The binder covers a mostly helical surface of an ABM domain-containing protein from Agaricales, where a short helix near the N-terminus lies beside a later helical stretch, bordered by loop and strand residues. The binder is a nanobody (VHH) of 112 residues.

Target sequence: MGGFEDVPAQTKSGRVITVATLKINPGKEAYFEELITTTKNHALSDKEPGTFTYRTTRVLDKNGKPTGEYIIFEEYAGKAGFQEHAAQPPLQAIMAEKDVIASINLEFADEF

Starting nanobody: EVQLVESGGGLVQAGGSLRLSCVASGITISSSFLAWYRQPPGNERDWVATIFDDAIHYADSVKGRFTVSRDNAKNTLYLQMNSLEPEDTATYYCWDFGRRIWGQGTLVTVSS

A model of the two together, with the target as the first chain:
């Protein structure tokens, strides 16, 4: 499964674009949104200078209703920036939560 | 099947040292995103340290006293704990961050 270990060592742009797709267990969405908002605020703070973009989004169906899936758009100062973000306490706490996240998929991209 | 088995816990006097081991099967330690957590009696699990490739990060409470390392030939992650304090008393867990799998834990008791 595409995961954190698949982060590229280098990109031509010098930045790592990450698109994280998460499915959240039914009934846990509000709690997840609280946790990921804390992570977003930390990521965009001076504590994470290697994080340039961290946008939290709800996936919508054709009627504009949230599906319970989330896409997080992320941009880092290379692999090192990604690794620093992954080690921060807010993200560590989310990943350690029991029964909140049903699945995670990570795609890595290089801007052109 | 992925399994993580911790060992090396025991009773030690304050100021002493212990080395914990986490032996992995079903995954390769050298390419995995791993962490140590601890659960003090009657408390929640607290993050201790993370290793991701060559990047190692520590919680403030253990910096300078604890060291993470691995032996790829033995597929084993280590936690060297020096200058132990009674507040380090806890069950210590190995955690596979990407697969979200816990070991069963090993108890460390630090006596004054």
């Amino acid at each position: 499964m595409g995961g954190f270990e698949d982060v590229p060592a280098q990109t031509k742009s010098g930045r790592v674009i990450t698109v994280a797709t998460l499915k959240i267990n039914p009934g846990k969405e509000a709690y997840f949104e609280e946790l990921i908002t804390t992570t977003k605020n930390h990521a965009l703070s001076d504590k994470e200078p290697g994080t340039f973009t961290y946008r939290t989004t709800r996936v919508l169906d054709k009627n504009g209703k949230p599906t319970g899936e989330y896409i997080i758009f992320e941009e880092y100062a290379g692999k090192a920036g990604f690794q620093e973000h992954a080690a921060q306490p807010p993200l560590q706490a989310i990943m350690a939560e029991k029964d909140v996240i049903a699945s995670i998929n990570l795609e890595f991209a290089d801007e052109f | 099947e992925v399994q993580l088995v911790e060992s090396g816990g025991g009773l030690v006097q304050a100021g002493g040292s212990l080395r914990l081991s986490c032996v992995a099967s079903g995954i390769t330690i050298s390419s995995s995103f791993l962490a140590w957590y601890r659960q003090p009696p009657g408390n929640e699990r607290d993050w201790v340290a993370t290793i991701f490739d060559d990047a190692i990060h520590y919680a403030d409470s253990v910096k300078g006293r604890f060291t993470v390392s691995r032996d790829n030939a033995k597929n084993t992650l280590y936690l060297q704990m020096n200058s132990l304090e009674p507040e380090d008393t806890a069950t210590y867990y190995c955690w596979d961050f990407g697969r979200r799998i816990w070991g069963q834990g090993t108890l460390v008791t630090v006596s004054s």

Residues are numbered sequentially along each chain, not by an antibody scheme. Every structure here, and every gain, loss or tie in affinity, is a computational estimate rather than a measurement.

At the start, the nanobody's CDR1 and CDR2 meet target F4, E5 and the stretch from K79 to A87. Its framework residues Y37, W47 and W102 lie against target Q92 and A96, while CDR3 reaches from F4 and E5 across to M95 and I101. Each mutant is made from, and compared with, the best design so far, called the incumbent. All mutations are in the nanobody.

## Mutant 1: position 52

F52S in CDR2 causes a large decrease in predicted affinity. The phenylalanine rests against target F4, E5, F82 and Q83, linking the N-terminal helix to the later one. With serine, the complex cannot be modelled reliably. A small polar side chain presumably leaves the two target phenylalanines without a nonpolar partner here.

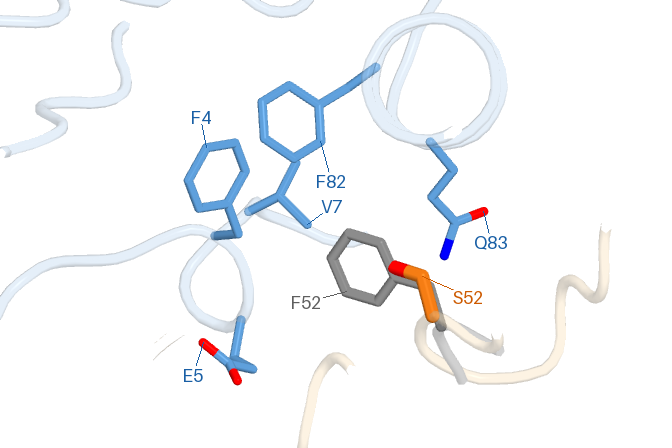
F52S, laid onto the earlier design's pose near target F4, E5, V7, F82 and Q83, with the old side chain in gray, the new one in orange and target residues in blue. Throughout, dashed lines are the polar contacts of just the one model drawn; the text counts only contacts that most of the models share.

## Mutant 2: positions 33 and 53

With F33M in CDR1 and D53N in CDR2, the design ranks far worse. F33 touches target F4 and A86, and its backbone hydrogen-bonds to E5. D53 forms a salt bridge with target K79 and a hydrogen bond with Q83. The mutant gives up both an aromatic ring and a negative charge, and its placement on the target becomes uncertain. Either change could be responsible.

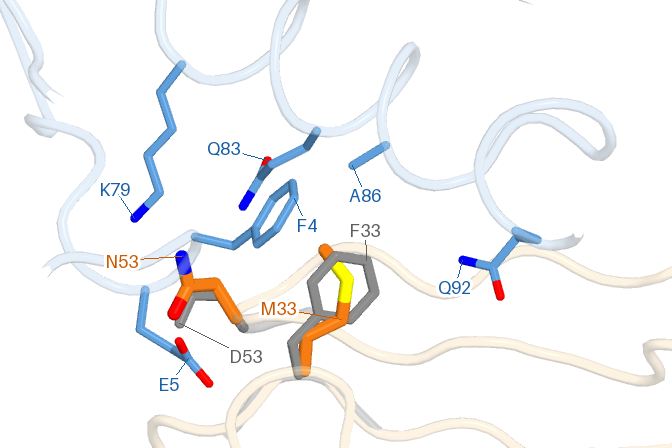
F33M and D53N, superimposed on the earlier design's pose, with target F4, E5, K79, Q83, A86 and Q92.

## Mutant 3: positions 50 and 52

T50R and F52L, both in CDR2, give what is expected to be a much weaker binder. The incumbent's T50 hydrogen-bonds to target Q92, and its F52 covers F4 and F82. No dependable binding mode emerges for the mutant. Arginine may be too long for the threonine's place, and leucine offers less surface than the ring, but the two effects cannot be separated.

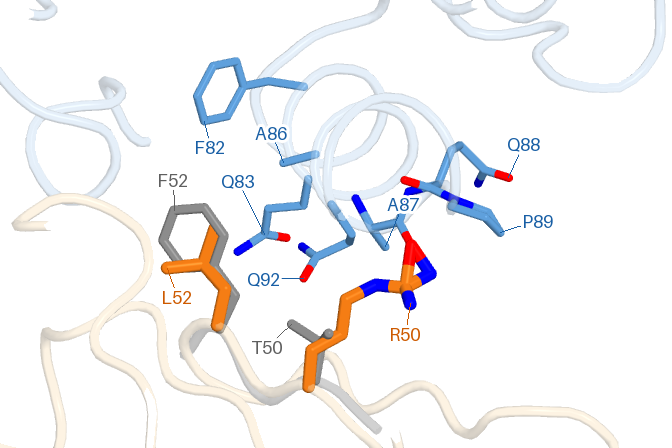
F52L and T50R beside target F82, Q83, A86, A87, Q88, P89 and Q92.

## Mutant 4: positions 52 and 97

Combining F52W in CDR2 with F97V in CDR3 increases predicted affinity. Tryptophan keeps the contacts with target F4, F82 and Q83 and reaches V7, though it leaves E5. Valine retains only M95 from the phenylalanine's contacts with target F4, L91, Q92 and M95. Nearby, nanobody W47 gains contact with target P89, and T50 now leans on Q92 without a hydrogen bond.

The larger ring at 52 may cover the hydrophobic patch more fully, or the smaller residue at 97 may let the nanobody settle closer. Neither can take the credit alone, and both are carried into the new incumbent.

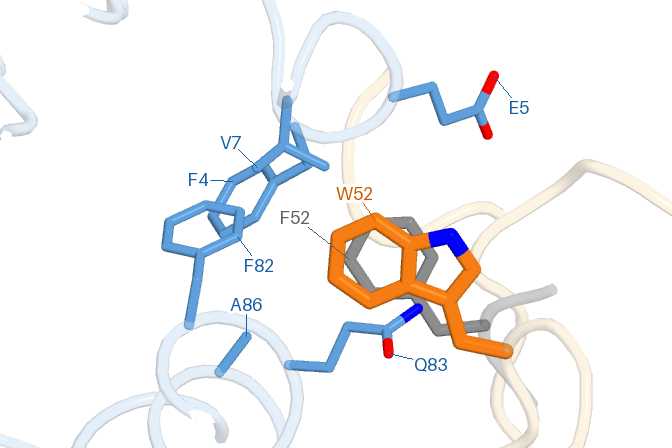
F52W among target F4, E5, V7, F82, Q83 and A86.

## Mutant 5: position 53

Predicted affinity decreases sharply with D53L. Leucine is close to aspartate in size, but it can form neither the salt bridge to target K79 nor the hydrogen bond to Q83. The mutant has no trustworthy modelled complex, which suggests that filling this space is not enough without the polar interactions.

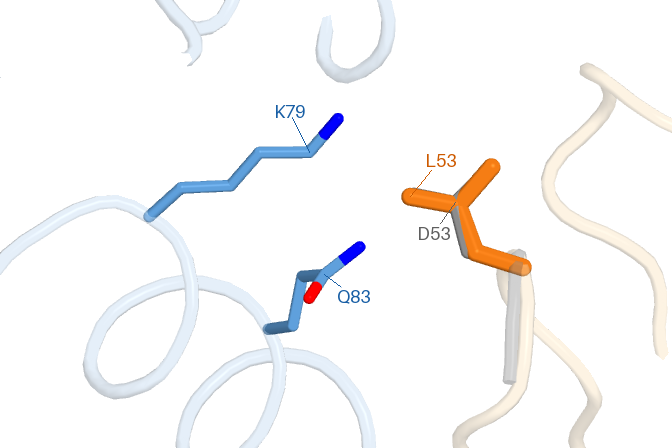
D53L, placed on the earlier design's pose next to target K79 and Q83.

## Mutant 6: position 97

V97W ranks far worse than the incumbent. Valine sits against target M95, whereas the tryptophan version cannot be positioned with confidence. Since the starting phenylalanine was accommodated here, rings as such are not excluded. The bulkier indole probably exceeds the available room, at least with W52 also present.

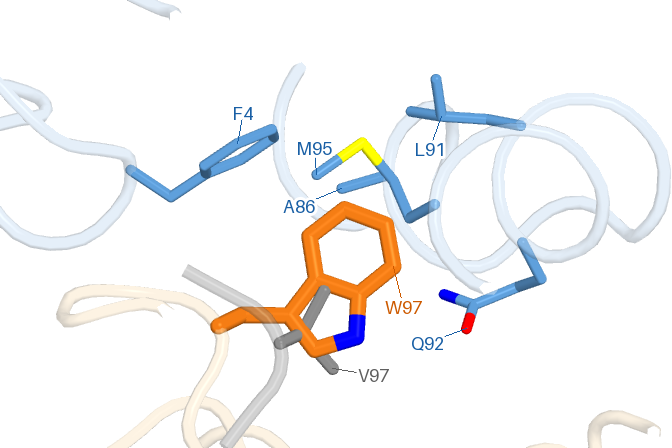
V97W with target F4, A86, L91, Q92 and M95.

## Mutant 7: position 33

The F33R mutant is expected to be a far weaker binder. The phenylalanine lies against target F4 and A86, and replacing it leaves the binding mode unresolved. Although the acidic target E5 is nearby, the existing bond to it comes from the nanobody's backbone. The side chain faces a nonpolar surface, which likely suits a ring better than a charge.

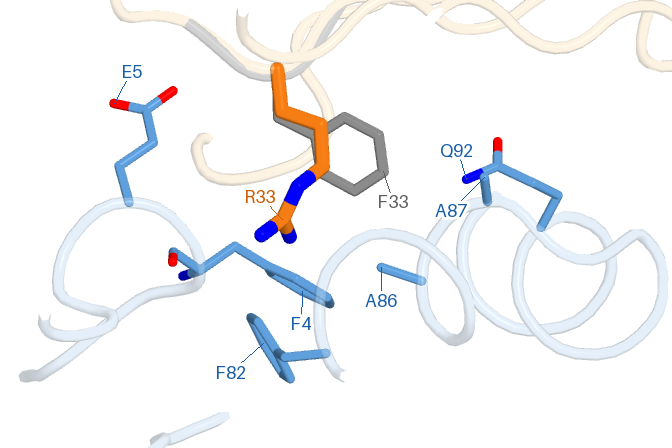
F33R, overlaid on the earlier design's pose, with target F4, E5, F82, A86, A87 and Q92.

## Mutant 8: position 31

S31T in CDR1 leaves predicted affinity essentially unchanged. Serine and threonine both only graze target E5, so the added methyl group appears to have little to interact with. The incumbent keeps S31.

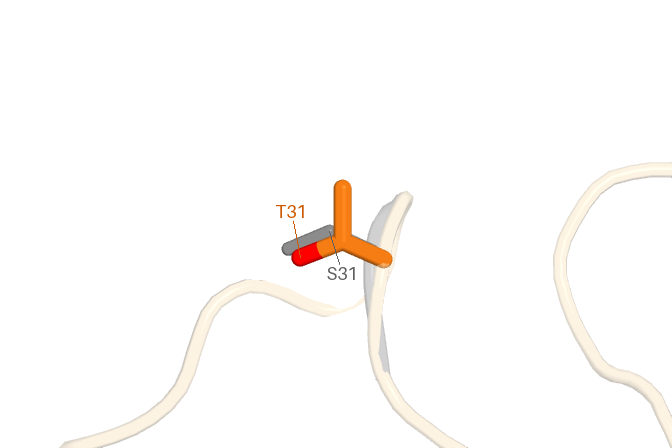
S31T, with no target residue close enough to be drawn.

## Mutant 9: position 53

D53R brings a large decrease in predicted affinity. The aspartate pairs with target K79 and bonds to Q83, while the arginine mutant yields no reliable complex. Reversing the charge removes the salt bridge and would probably add repulsion from the lysine.

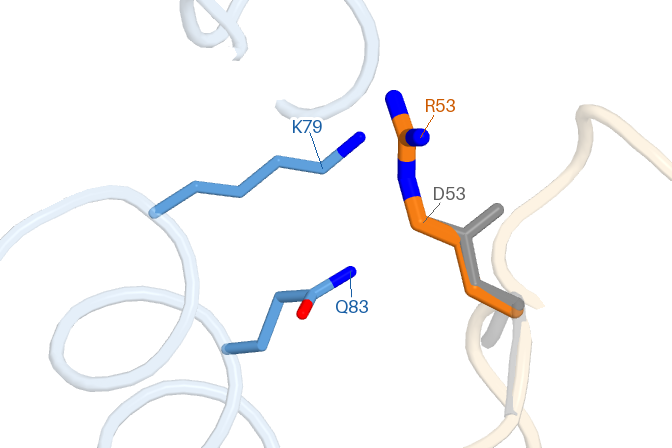
D53R, set onto the earlier design's pose beside target K79 and Q83.

## Mutant 10: positions 32 and 52

Together, S32A in CDR1 and W52L rank worse. Position 32 only brushes target E5 with either side chain. Leucine at 52 still meets target F4 and Q83, and adds contact with E5 and a backbone hydrogen bond to Q83, but it loses V7 and F82. Nanobody D53 and A55 gain contacts with target K79 and Q83 respectively, yet D53 loses its hydrogen bond to Q83, and W47 and T50 come away from Q92.

The contacts point to W52L as the likelier cause, with leucine too small to span the patch, though this pair does not isolate it.

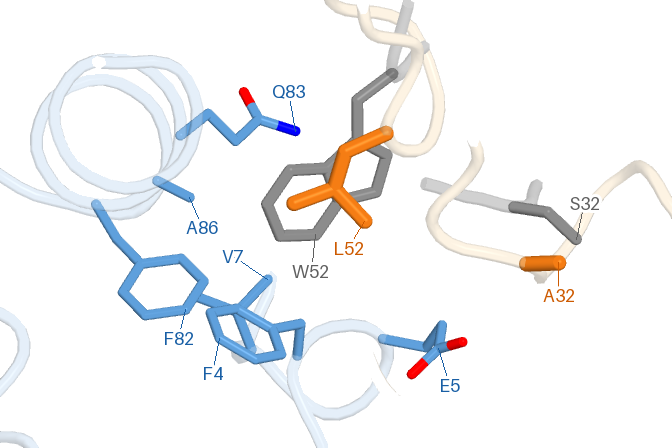
W52L and S32A near target F4, E5, V7, F82, Q83 and A86.

## Mutant 11: position 57

Predicted affinity increases with H57W in CDR2. Histidine hydrogen-bonds to target E84 and lies against E84 and A87. Tryptophan preserves all of this and extends to Q83. The likely advantage is that the indole keeps an NH donor for the glutamate while covering more of the helix.

Contacts also shift around target Q92. Nanobody T50 regains its hydrogen bond to it, and W95 and V97 now touch it, while W47 moves off. Y37 loses its bond to the Q92 backbone and its contact with A96. This mutant becomes the incumbent.

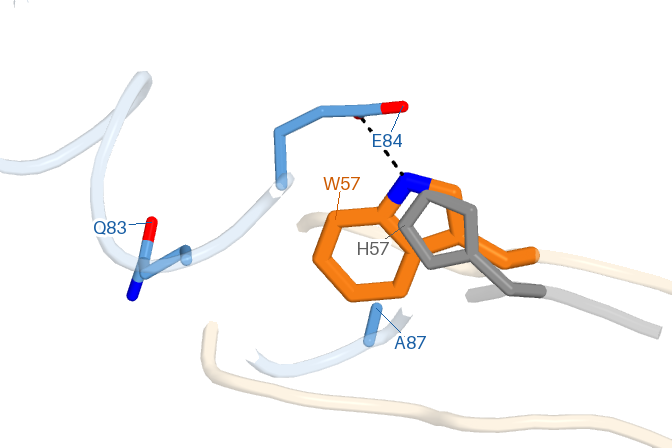
H57W against target Q83, E84 and A87.

## Mutant 12: position 32

S32A on its own ranks about the same. Either residue makes only marginal contact with target E5. Nanobody R100 loses its hydrogen bond to the backbone of target I101, with no evident cost. The mutation is not kept, and its neutrality supports the inference that W52L caused the decline in mutant 10.

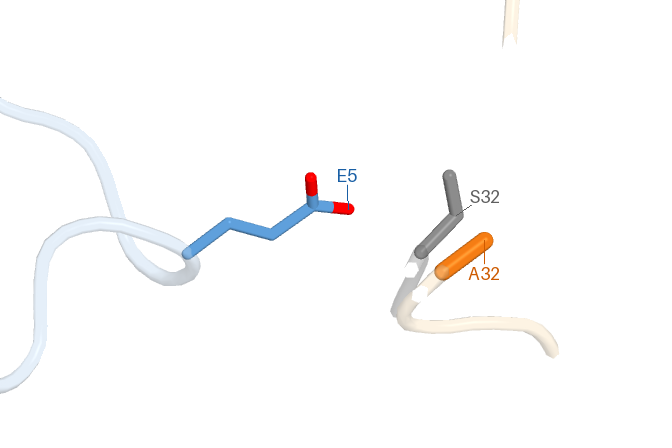
S32A near target E5.

## Mutant 13: position 53

With D53S, the nanobody is expected to be a much weaker binder. Serine scarcely reaches target K79 and Q83, so both the salt bridge and the hydrogen bond disappear. The neighboring W52 also loses target V7. Polarity alone seems insufficient: taken with the leucine and arginine results, this points to a need for the carboxylate.

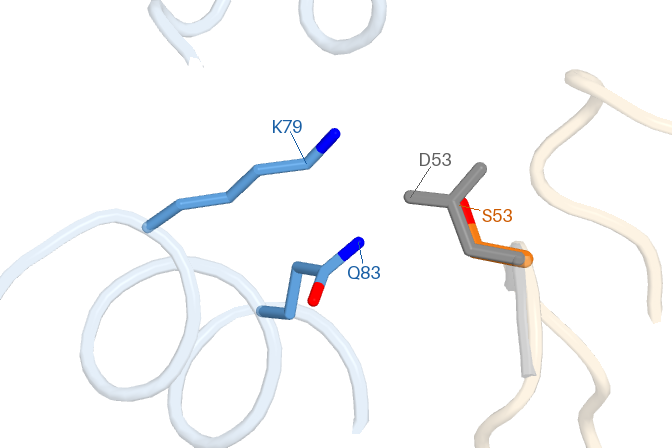
D53S facing target K79 and Q83.

## Mutant 14: position 50

T50F decreases predicted affinity by a wide margin. Threonine touches target A87 and hydrogen-bonds to Q92. Phenylalanine touches both but cannot make that bond. Further losses follow: nanobody Y37 no longer bonds to target Q92, W47 leaves P89, and W52 leaves the E5 contact it has in the incumbent.

Other incumbent designs manage without the T50 hydrogen bond, so crowding is the more plausible explanation. That would also fit the earlier mutant containing T50R.

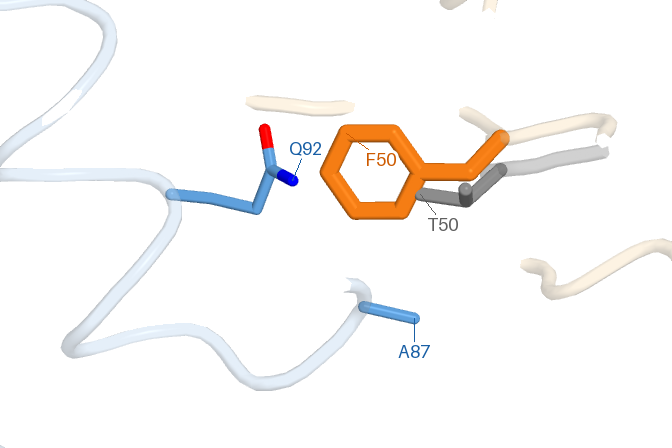
T50F beside target A87 and Q92.

## Mutant 15: position 95

W95F in CDR3 ranks better. The nanobody's tryptophan contacts target Q92, M95 and A96, and phenylalanine keeps M95 and A96 while releasing Q92. Nanobody Y37 recovers its hydrogen bond to the Q92 backbone and its contact with A96, and W47 returns to Q92, although T50 loses its hydrogen bond.

The smaller ring may allow the framework to sit more closely against the helix. W95F joins the incumbent.

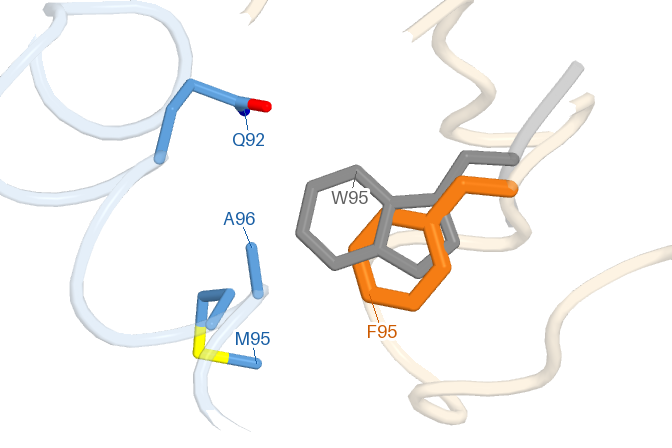
W95F with target Q92, M95 and A96.

## Mutant 16: position 32

Made in this incumbent, S32A has no appreciable effect on predicted affinity. Alanine, like serine, only skims target E5, so the hydroxyl appears to contribute little. S32 stays.

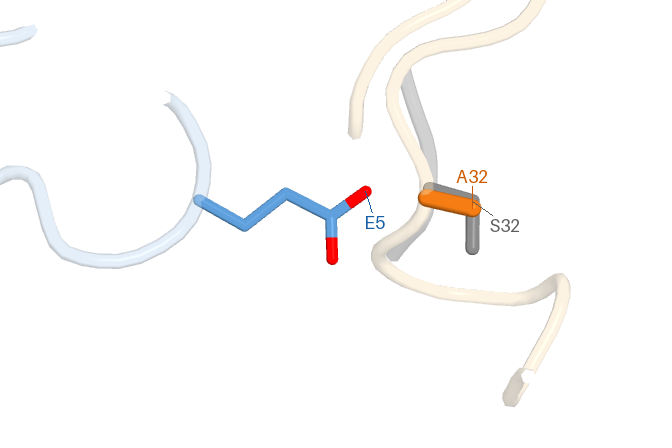
S32A alongside target E5.

## Mutant 17: positions 33 and 95

The pair F33L and F95Y ranks far worse. Leucine keeps target F4 and the backbone hydrogen bond to E5 but loses A86, which nanobody W52 now touches. Tyrosine keeps target M95 and A96 and adds a hydrogen bond to the M95 backbone.

These modest contact changes do not explain so large a drop. Losing the ring at 33 would fit the other mutants at that position, but the cost of burying the tyrosine hydroxyl could also contribute.

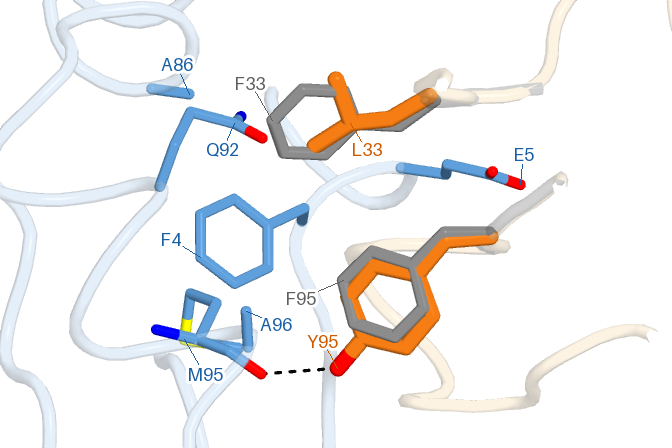
F33L and F95Y among target F4, E5, A86, Q92, M95 and A96.

## Mutant 18: position 31

S31E ranks level with the incumbent and is not adopted. Glutamate, like serine, has only glancing contact with target E5. The two negative charges are presumably too far apart or too exposed to solvent to matter.

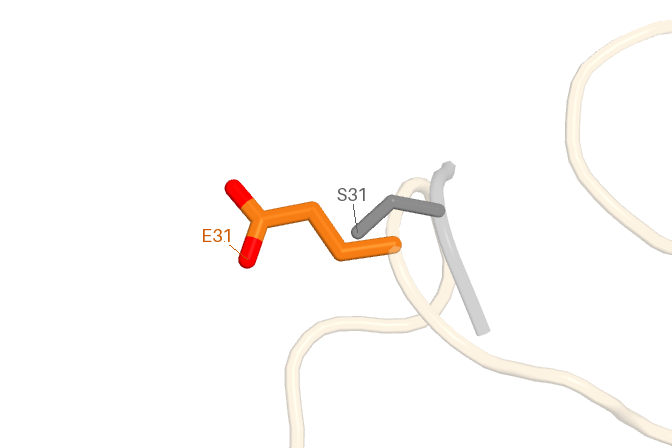
S31E, with no target residue near enough to be shown.

## The resulting design

The best design overall is mutant 15, which carries F52W, H57W, W95F and F97V. It ranks far better than the start, and its interface is predicted with confidence.

Final nanobody: EVQLVESGGGLVQAGGSLRLSCVASGITISSSFLAWYRQPPGNERDWVATIWDDAIWYADSVKGRFTVSRDNAKNTLYLQMNSLEPEDTATYYCFDVGRRIWGQGTLVTVSS

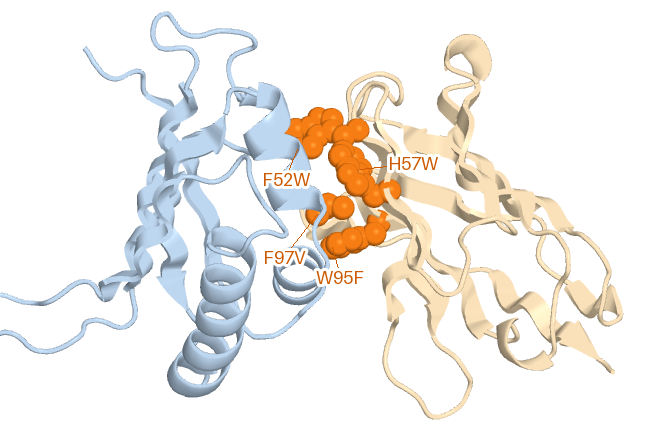
The whole final complex, with the target in pale blue, the nanobody in pale orange and the side chains that differ from the start as orange spheres.

## What the predictions favor

The predictions favor aromatic cover for the target's hydrophobic patch, with nanobody F33 against F4 and A86, and W52 across F4, V7 and F82. Every mutant that removes either ring ranks worse. Along the helix, they favor aspartate at 53 for target K79 and Q83, where nonpolar, small polar and positive replacements all fare much worse. At 57, they prefer tryptophan, which lies over Q83, E84 and A87 and bonds to E84.

Around target Q92, M95 and A96, the preference is for limited bulk: threonine at 50, phenylalanine at 95 and valine at 97, although valine's benefit is seen only together with W52. Large residues at 50 and tryptophan at 95 or 97 are best avoided.

Nanobody Y37, W47 and W102 complete the contact with this helix, R99 pairs with target E5, and R100 meets M95 and I101, but none of these is tested by mutation. Nor is D96, whose negative charge remains close to target E5. Positions 31 and 32 lie at the rim, where the substitutions tried alone make little predicted difference.